# Shaping a minibinder against a spirochaete glycosyltransferase

The starting design is an 84-residue minibinder that lays its second and fourth helices against a largely helical, hydrophobic patch on a group 2 family glycosyltransferase from Spirochaetales. All structures and binding effects described here are computed, not measured.

Target sequence: MGAMQNAAQNDAVQKAAIKLGFVIPVYNHGSTVGSVISSLAVYDRPIIVVDDGNDAANKMQIRAAVESCPLAVLVERQKNGGKGKAMTSGVLKAHELGLTHVFQIDSDAQHDASRASFFIEAAEENPSCLICGTPVFDESVPTSRKKGREISNRWARFVSLSDEIVDAMCGFRIYPVAPYCRLLTHRACVDARMGYDADILVHFVWSGVHIKSYPVRVTYPADGISNFRMVRDNIRISLSFTKLFLGMIVRLPVLTFRAICRRRVYG

Starting binder: SEEKFFKKQVKLARKSMESNNPLSILFGAFILVQIVQLSSENKEEYKKESKKVIKELIEHAKEKGMSPSVILILKRFLDFVEPL

The two are predicted to dock like this:
């Protein structure tokens, strides 16, 4: 009787209690953030815009864009700290507002925002999971860029000891707020800048959160990628994953135990 | 130079087999894989030598009765480096 009531109560709360808002970290994109906010307004959910210490001109544009949308709220950081610190501020605001989930939306409008309804449904069906986008590029995307991205994905799977990370770099994701806040409370060492997207995913997997991945169209900019930029990105990826490798070593007994248990459960 | 640095890391990785410290062995393998990943001109040469060294590290870890986790990670390094 008590176990059946608790299970039914728990299921009803999870299905009824998903309260999702958007988080948009903004640095240098003051002129485009308004169109991003407008594209999200149709979903009728809170929109948390995080000004990551922009200059006066961008700050004015961001404030104007937020003021024009009743669903939008502004969080102003005093100093630029990078995407990771902006996301921390946004998640803390989401927690303050009583949200259970945050939808990370980048301010550059490269992801197809119309895909958001599908991701929201996936989060409603899997409220304990991280819902991660996997990019669908058009045929013009250089092979070298696809290869460099796959190196990151392979490293993320390596250091997490999990196959659940399909793409480590995509910034179109739904995070469960409670696990995120626990990572913050435990002072997880997550990169604040270029490494944030991969680091936070690996930390979620290390914490025991499952990842569900789904495709999202990404508009690739017309400007080319130089060989110098590609080498520089590989070096930055290597440095980021060196830190994560050390984190994996510290966690090795727990991670290998989970890998064995997952194998038995799933196949 | 890149080549001099690689040869030094090969020597250090092999020297790690003189210790009972599996962390030195794992770190040695990690550094070799990173060099292969970052190399452009000498990638195939570094890959070939790194695979050879990692296989030596695996056999040493088995001989010393190191944790199955250490051997598993070394084998995953071998699999990781192959398609680079």
């Amino acid at each position: 009787m008590g176990a059946m009531q608790n299970a039914a109560q728990n299921d009803a709360v999870q299905k009824a209690a998903i309260k999702l808002g958007f988080v948009i970290p903004v640095y240098n994109h003051g002129s485009t953030v308004g169109s991003v906010i407008s594209s999200l307004a149709v979903y009728d959910r809170p929109i948390i815009v995080v000004d990551d210490g922009n200059d006066a001109a961008n700050k004015m544009q961001i404030r104007a864009a937020v003021e024009s949308c009743p669903l939008a709220v502004l969080v102003e950081r005093q100093k630029n700290g990078g995407k990771g610190k902006a996301m921390t501020s946004g998640v803390l605001k989401a927690h303050e507002l009583g949200l259970t989930h945050v939808f990370q939306i980048d301010s550059d409008a490269q992801h197809d925002a119309s895909r958001a309804s599908f991701f929201i449904e996936a989060a409603e069906e899997n409220p304990s999971c991280l819902i991660c986008g996997t990019p669908v590029f058009d045929e013009s995307v250089p092979t070298s860029r696809k290869k460099g991205r796959e190196i990151s994905n392979r490293w993320a799977r390596f250091v997490s000891l999990s196959d659940e990370i399909v793409d480590a770099m995509c910034g179109f994701r739904i995070y469960p707020v409670a696990p995120y806040c626990r990572l913050l409370t435990h002072r997880a060492c997550v990169d604040a800048r270029m490494g944030y997207d991969a680091d936070i995913l690996v930390h979620f997997v290390w914490s025991g959160v499952h990842i569900k991945s789904y495709p999202v169209r990404v508009t690739y900019p017309a400007d080319g990628i130089s060989n110098f930029r590609m080498v520089r990105d590989n070096i930055r990826i290597s440095l980021s994953f060196t830190k994560l490798f050390l984190g994996m070593i510290v966690r090795l007994p727990v991670l290998t135990f989970r890998a064995i248990c997952r194998r038995r459960v799933y196949g | 130079s890149e080549e001099k640095f690689f040869k030094k890391q090969v020597k250090l990785a092999r020297k790690s087999m003189e210790s009972n410290n599996p962390l030195s062995i794992l770190f040695g393998a990690f550094i070799l894989v990173q060099i292969v990943q970052l190399s452009s001109e000498n990638k195939e040469e570094y890959k070939k030598e790194s695979k050879k060294v990692i296989k030596e590290l695996i056999e040493h870890a088995k001989e010393k009765g190191m944790s199955p986790s250490v051997i598993l990670i070394l084998k995953r390094f071998l699999d990781f480096v192959e398609p680079l």

On helix 2, binder F30 rests against target W155, T242 and F245, while Q34 and Q37 make hydrogen bonds. On helix 4, I73, R76, F77 and F80 cover the area around target F158. Every residue numbered above 84 belongs to the target, and the others named belong to the binder. Each variant is built from and compared with the parent sequence, the best design up to that point.

## The edges of the patch

What happens with L26K/F80R/L84H? L26 grazes target F245 and I249, and L84 grazes R154. F80 packs against R154 and W155, with a backbone hydrogen bond to R154.

The variant ranks far lower and has no reliable docked arrangement. Placing charges beside hydrophobic surface, and beside the positive R154, may be the cause.

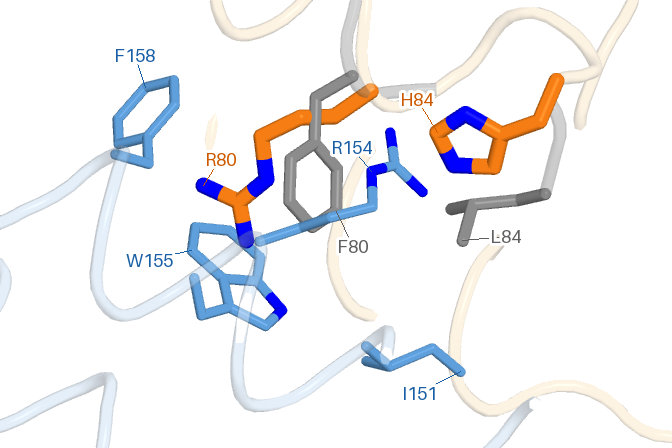
F80R and L84H are overlaid on the parent's pose near target I151, R154, W155 and F158, with old side chains gray, new ones orange and target residues blue. Dashes in these pictures mark polar contacts in a single prediction; the text goes by what most predictions agree on, which may be fewer bonds.

How does Q37M/S69Q/R76F fare? Q37 touches target I151 and hydrogen-bonds to W155, S69 meets L252 and T256, and R76 lies against F158 and L161.

Predicted binding is much worse, and the binder's placement is uncertain. Methionine cannot reproduce glutamine's hydrogen bonding, which may matter, but the three mutations cannot be separated.

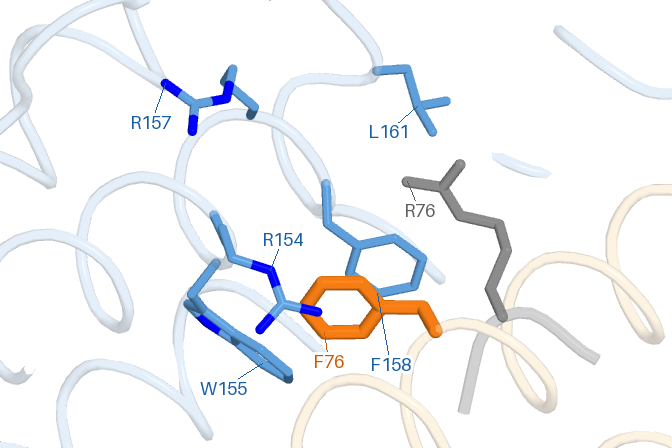
R76F is shown with target R154, W155, R157, F158 and L161.

## Around target F245 and T242

What does F27V/I73V do? F27 only brushes target F245, whereas I73 packs against F158, L161, M248 and L252.

This variant ranks higher and becomes the parent sequence. V27 still just brushes F245, and V73 keeps the old partners except L161. Smaller side chains may let the helices settle more comfortably, though the contacts show no clear gain.

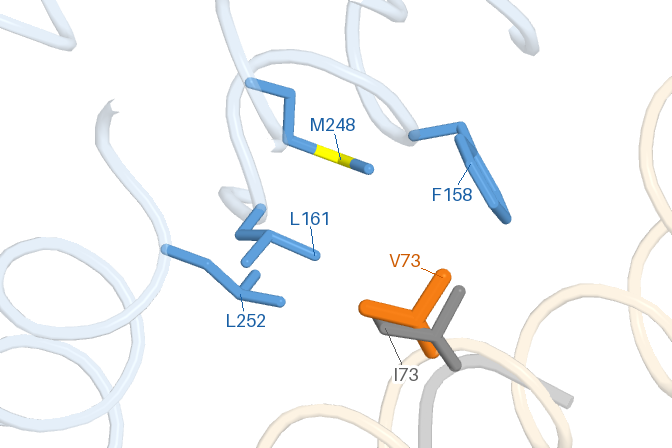
I73V appears among target F158, L161, M248 and L252.

What follows from F30Q/Q34M/F77L? F30 packs against target W155, T242 and F245, Q34 hydrogen-bonds to S238, and F77 touches W155, F158 and F245.

The variant is predicted to bind better, and all three mutations carry forward. Q30 hydrogen-bonds to T242 while still touching F245, M34 packs against W155 and S238, and L77 keeps its predecessor's partners. Elsewhere V73 reaches F245 and L84 reaches I151, while S69 loosens from L252. The combination plausibly matches the surface well, with an amide facing the threonine hydroxyl and a flexible nonpolar chain facing the tryptophan.

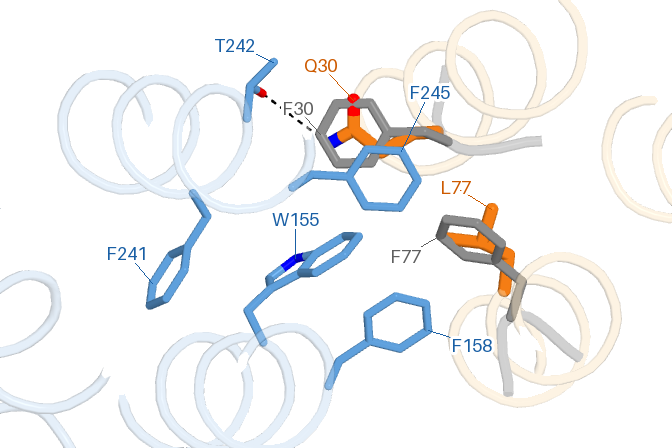
F30Q and F77L are drawn beside target W155, F158, F241, T242 and F245.

Where does Q30Y/F80S rank? Q30 hydrogen-bonds to target T242 and touches F245, and F80 covers R154 and W155.

It falls far below the parent, with no dependable pose. Position 30 has already accommodated an aromatic ring, so suspicion falls more on the small, polar serine at 80, although neither mutation is tested alone.

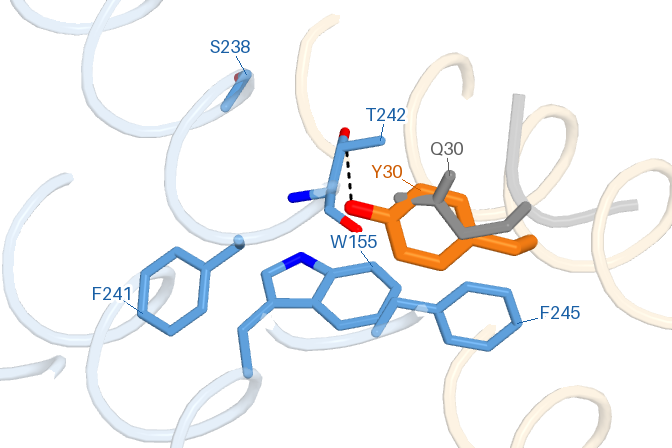
Q30Y is shown near target W155, S238, F241, T242 and F245.

## Along helix 2

What is the effect of L26M/M34F? L26 now packs against target F245 and I249, and M34 against W155 and S238.

The variant ranks much lower. Both new residues keep the same partners, and Q30 and Q37 gain packing against W155. However, Q37 loses a hydrogen bond to S238, L38 leaves I235 and V73 leaves F158. A rigid ring at 34 may shift the helices, but these changes do not clearly explain so large a drop.

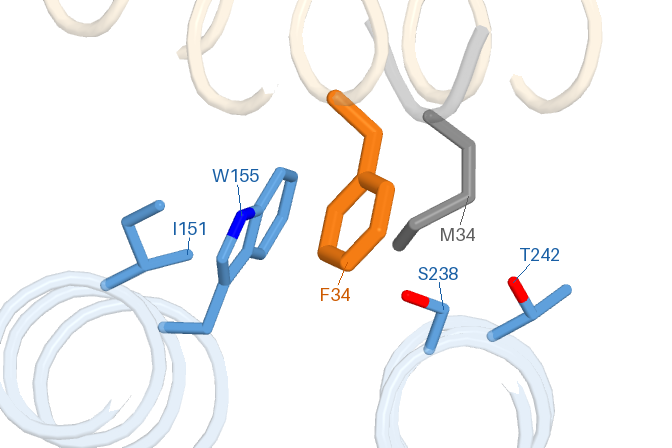
M34F is drawn with target I151, W155, S238 and T242.

And L23F/M34V? L23 rests on target I249, while M34 spans W155 and S238.

This pair is predicted to bind far worse, and no trustworthy complex emerges. Short, branched valine may lack methionine's reach, or phenylalanine may crowd the edge of the patch.

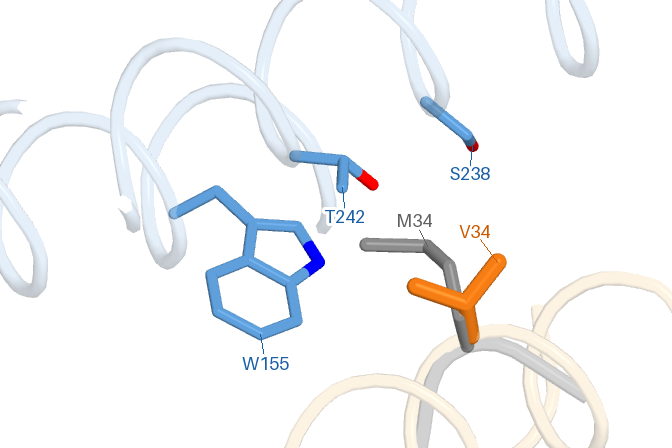
M34V is superimposed on the parent's pose by target W155, S238 and T242.

## Helix 4 and the tail

How does R76L/F80G compare? R76 lies along target F158 and L161, and F80 along R154 and W155.

It ranks far lower, without a convincing pose. Glycine removes the ring entirely and tends to weaken helices, while leucine lacks arginine's length and charge. Either could contribute.

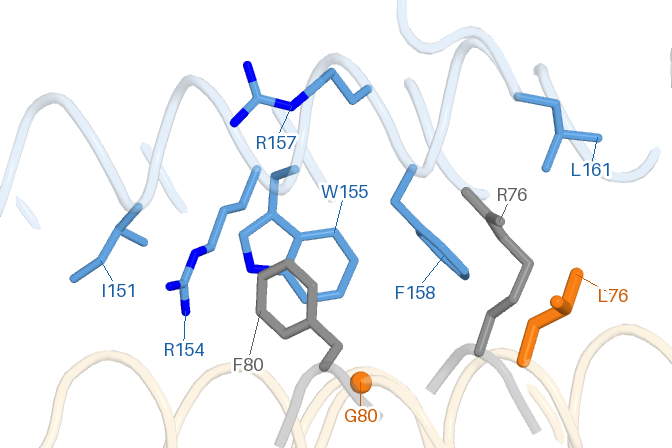
R76L and F80G appear with target I151, R154, W155, R157, F158 and L161.

What comes of L26M/R76P/L84V? L26 contacts target F245 and I249, R76 contacts F158 and L161, and L84 touches I151.

Predicted binding is again much worse, and the docking is unresolved. Proline lacks the backbone NH needed within a helix, so distortion of helix 4 is a likely cause.

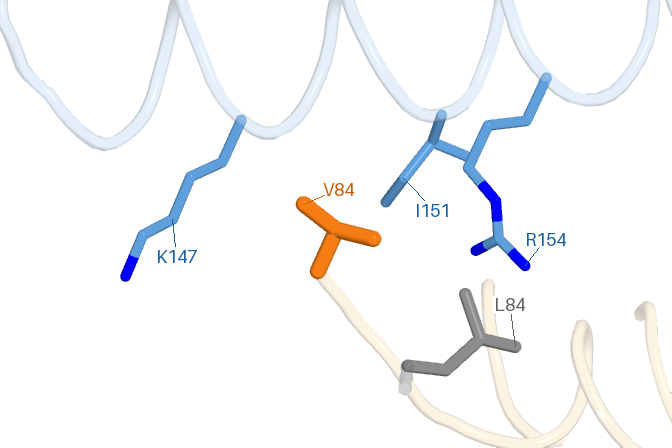
L84V is overlaid on the parent's pose near target K147, I151 and R154.

What about L23V/F80P? L23 packs against target I249, and F80 provides both ring packing and its backbone bond to R154.

The variant ranks far beneath the parent and finds no secure position. Proline removes the aromatic surface and may bend the end of the helix, while valine shortens the reach toward I249.

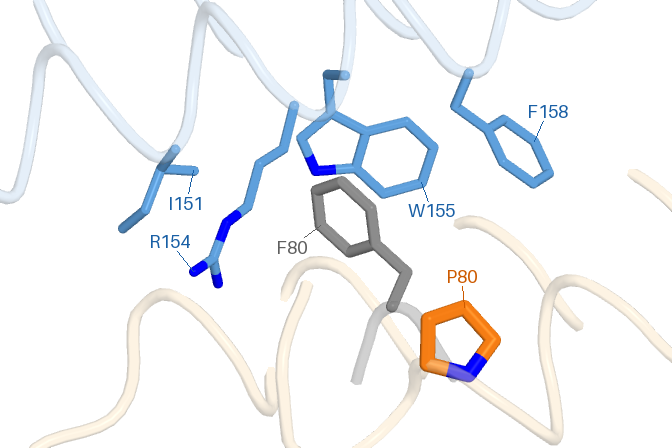
F80P is shown beside target I151, R154, W155 and F158.

How does K48E/S69Q/L72W turn out? Neither K48, on helix 3, nor L72 touches the target consistently, and S69 only skims L252 and T256.

It ranks higher, making this the new parent sequence. Q69 packs against L252 and hydrogen-bonds to T256, W72 reaches L161, and E48 makes no lasting contact. L23 shifts from I249 to L246, and Q30 and Q37 gain packing on W155, while the Q37 bond to S238 and the L38 contact with I235 disappear. The longer side chains probably extend the interface. S69Q also appeared in a much lower-ranked combination, so it does not ensure a gain.

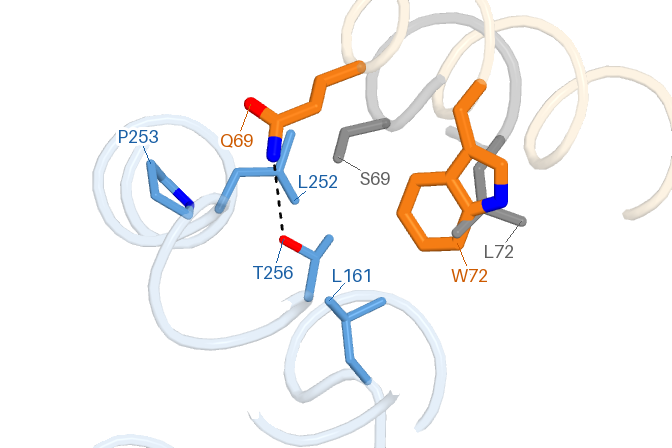
S69Q and L72W are drawn with target L161, L252, P253 and T256.

## Around target W155 and S238

What does M34I/L77S/F80A change? All three original residues touch target W155. M34 also meets S238, L77 meets F158 and F245, and F80 meets R154 and F158.

The variant is predicted to bind far worse, with no well-defined pose. Serine and alanine probably strip too much nonpolar cover from the target's aromatic cluster.

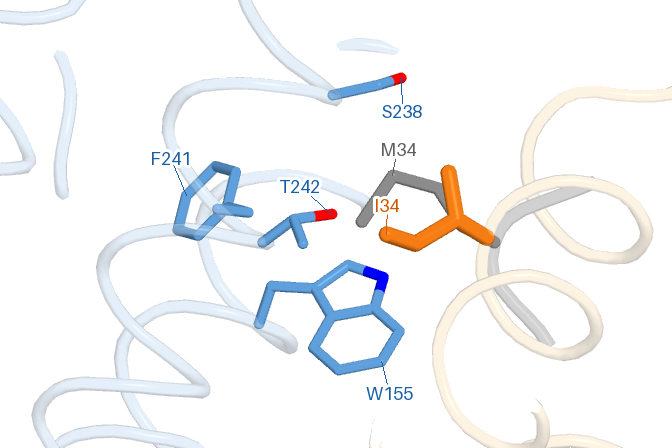
M34I is laid onto the parent's pose near target W155, S238, F241 and T242.

Where does L38F/S39A land? L38 has only glancing contact with target I151, N234 and S238, and S39 has no steady partner.

It ranks lower. F38 packs against I151, N234 and I237, and W72 gains T256, but L77 loses W155. A39 makes no lasting contact. The gains at the rim may come at the expense of central packing.

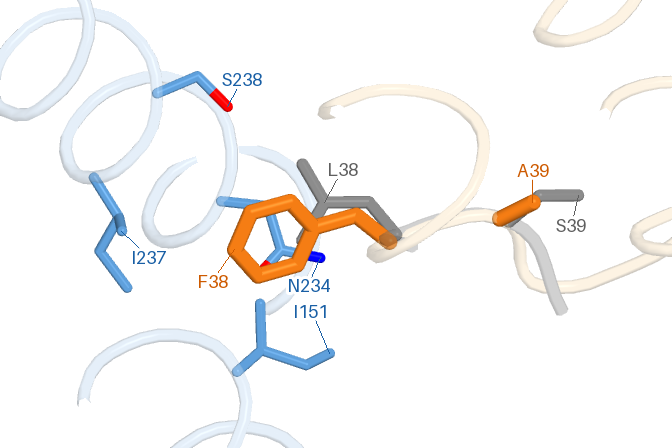
L38F and S39A are shown with target I151, N234, I237 and S238.

How does L38F fare as part of I31Q/L38F/S40E? L38 again starts with light contacts, and neither I31 nor S40 regularly touches the target.

The ranking is essentially unchanged, so the parent stays. Q31 hydrogen-bonds to target T242, F38 packs against N234, I237 and S238, and M34 gains F241, while E40 remains out of contact. L23 loses L246, and both V33's packing and Q37's hydrogen bond with W155 disappear. Gains and losses appear to cancel.

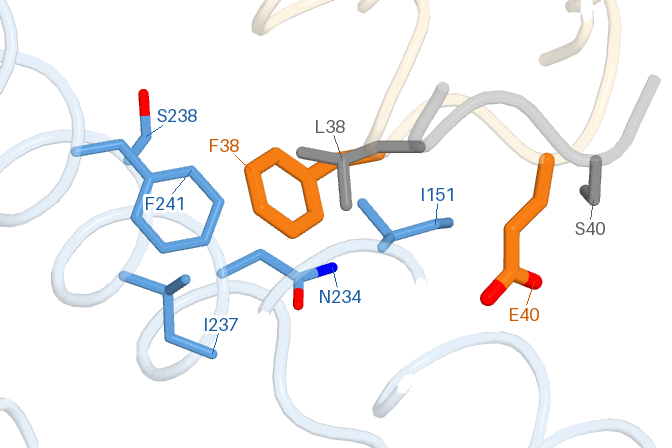
L38F and S40E appear near target I151, N234, I237, S238 and F241.

What results from Q37R/L38K/Q69H? Q37 packs against target I151 and W155 and hydrogen-bonds to the latter. L38 sits lightly at the rim, and Q69 touches L252 and bonds to T256.

The variant ranks far lower and cannot be placed with confidence. Two positive charges near I151 and R154 may be unfavorable, and replacing both glutamines puts their hydrogen bonds at risk.

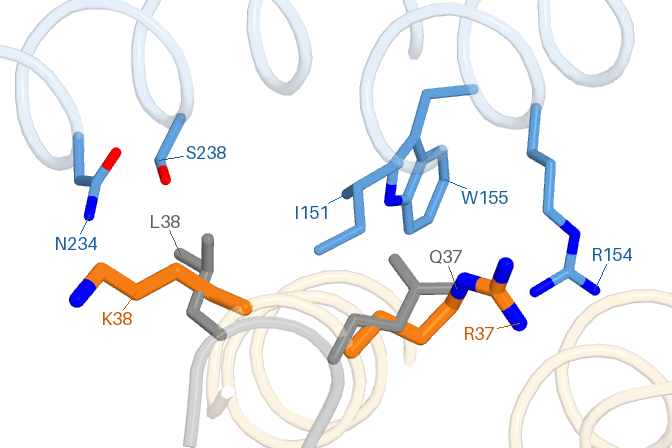
Q37R and L38K are overlaid on the parent's pose by target I151, R154, W155, N234 and S238.

What happens with Q30D/Q37L/F80W? Q30 and Q37 both touch target W155 and hydrogen-bond to T242 and W155, respectively. F80 packs against R154, W155 and F158.

This variant is predicted to bind worse. D30 keeps the T242 bond but leaves W155, and L37 packs against I151 and F241 instead of engaging W155. W80 preserves the old contacts and adds I151. M34 gains F241 and Q69 packs against T256, but V33 loses W155 and L23 loses L246. Reduced coverage of W155 is a plausible explanation.

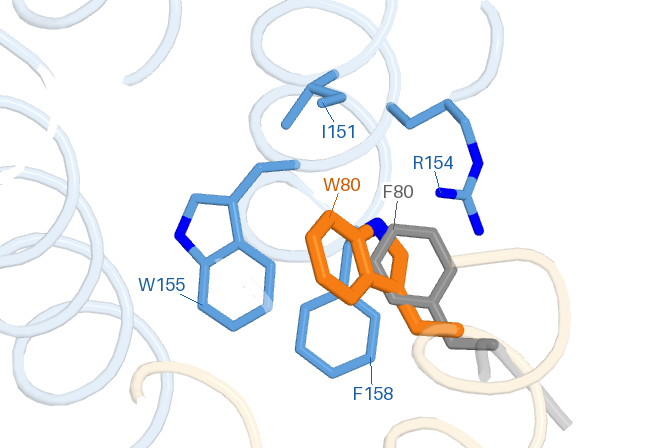
F80W is drawn with target I151, R154, W155 and F158.

## What this target wants

The best design carries F27V/F30Q/Q34M/K48E/S69Q/L72W/I73V/F77L. It ranks far higher than the start, and its interface is predicted with confidence.

Final binder: SEEKFFKKQVKLARKSMESNNPLSILVGAQILVMIVQLSSENKEEYKEESKKVIKELIEHAKEKGMSPQVIWVLKRLLDFVEPL

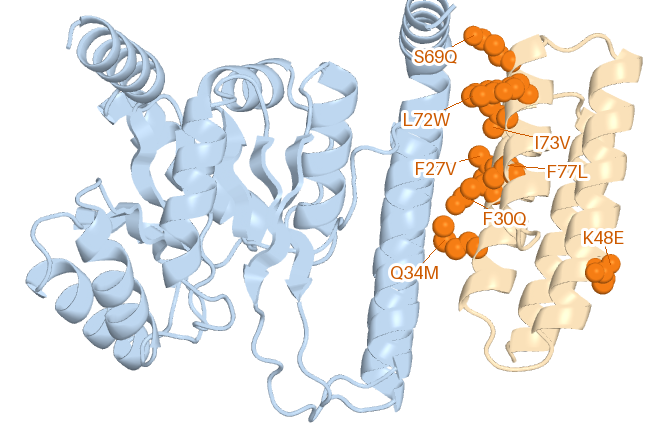
The final complex shows the target in pale blue and the binder in pale orange, with side chains that differ from the start as orange spheres.

Because mutations came in groups, preferences at single positions remain inferences. The predictions favor close coverage of target W155, F158 and F245, using flexible methionine at binder position 34, leucine at 77 and an aromatic ring at 80. Aliphatic L23, L26, V27, V33 and V73 complete the hydrophobic face, with W72 reaching target L161.

They also favor neutral amides facing hydrogen-bond partners: Q30 at T242, Q37 at W155 and Q69 at T256. Long R76 lies along F158 and bonds to its backbone, and every variant replacing it ranks far lower.

The modelled results argue against nonaromatic residues at 80, proline in helix 4, ring-bearing or beta-branched residues at 34, and new positive charges on the binding face. Extra bulk at the rim brings no predicted benefit in the variants where it costs contact with W155.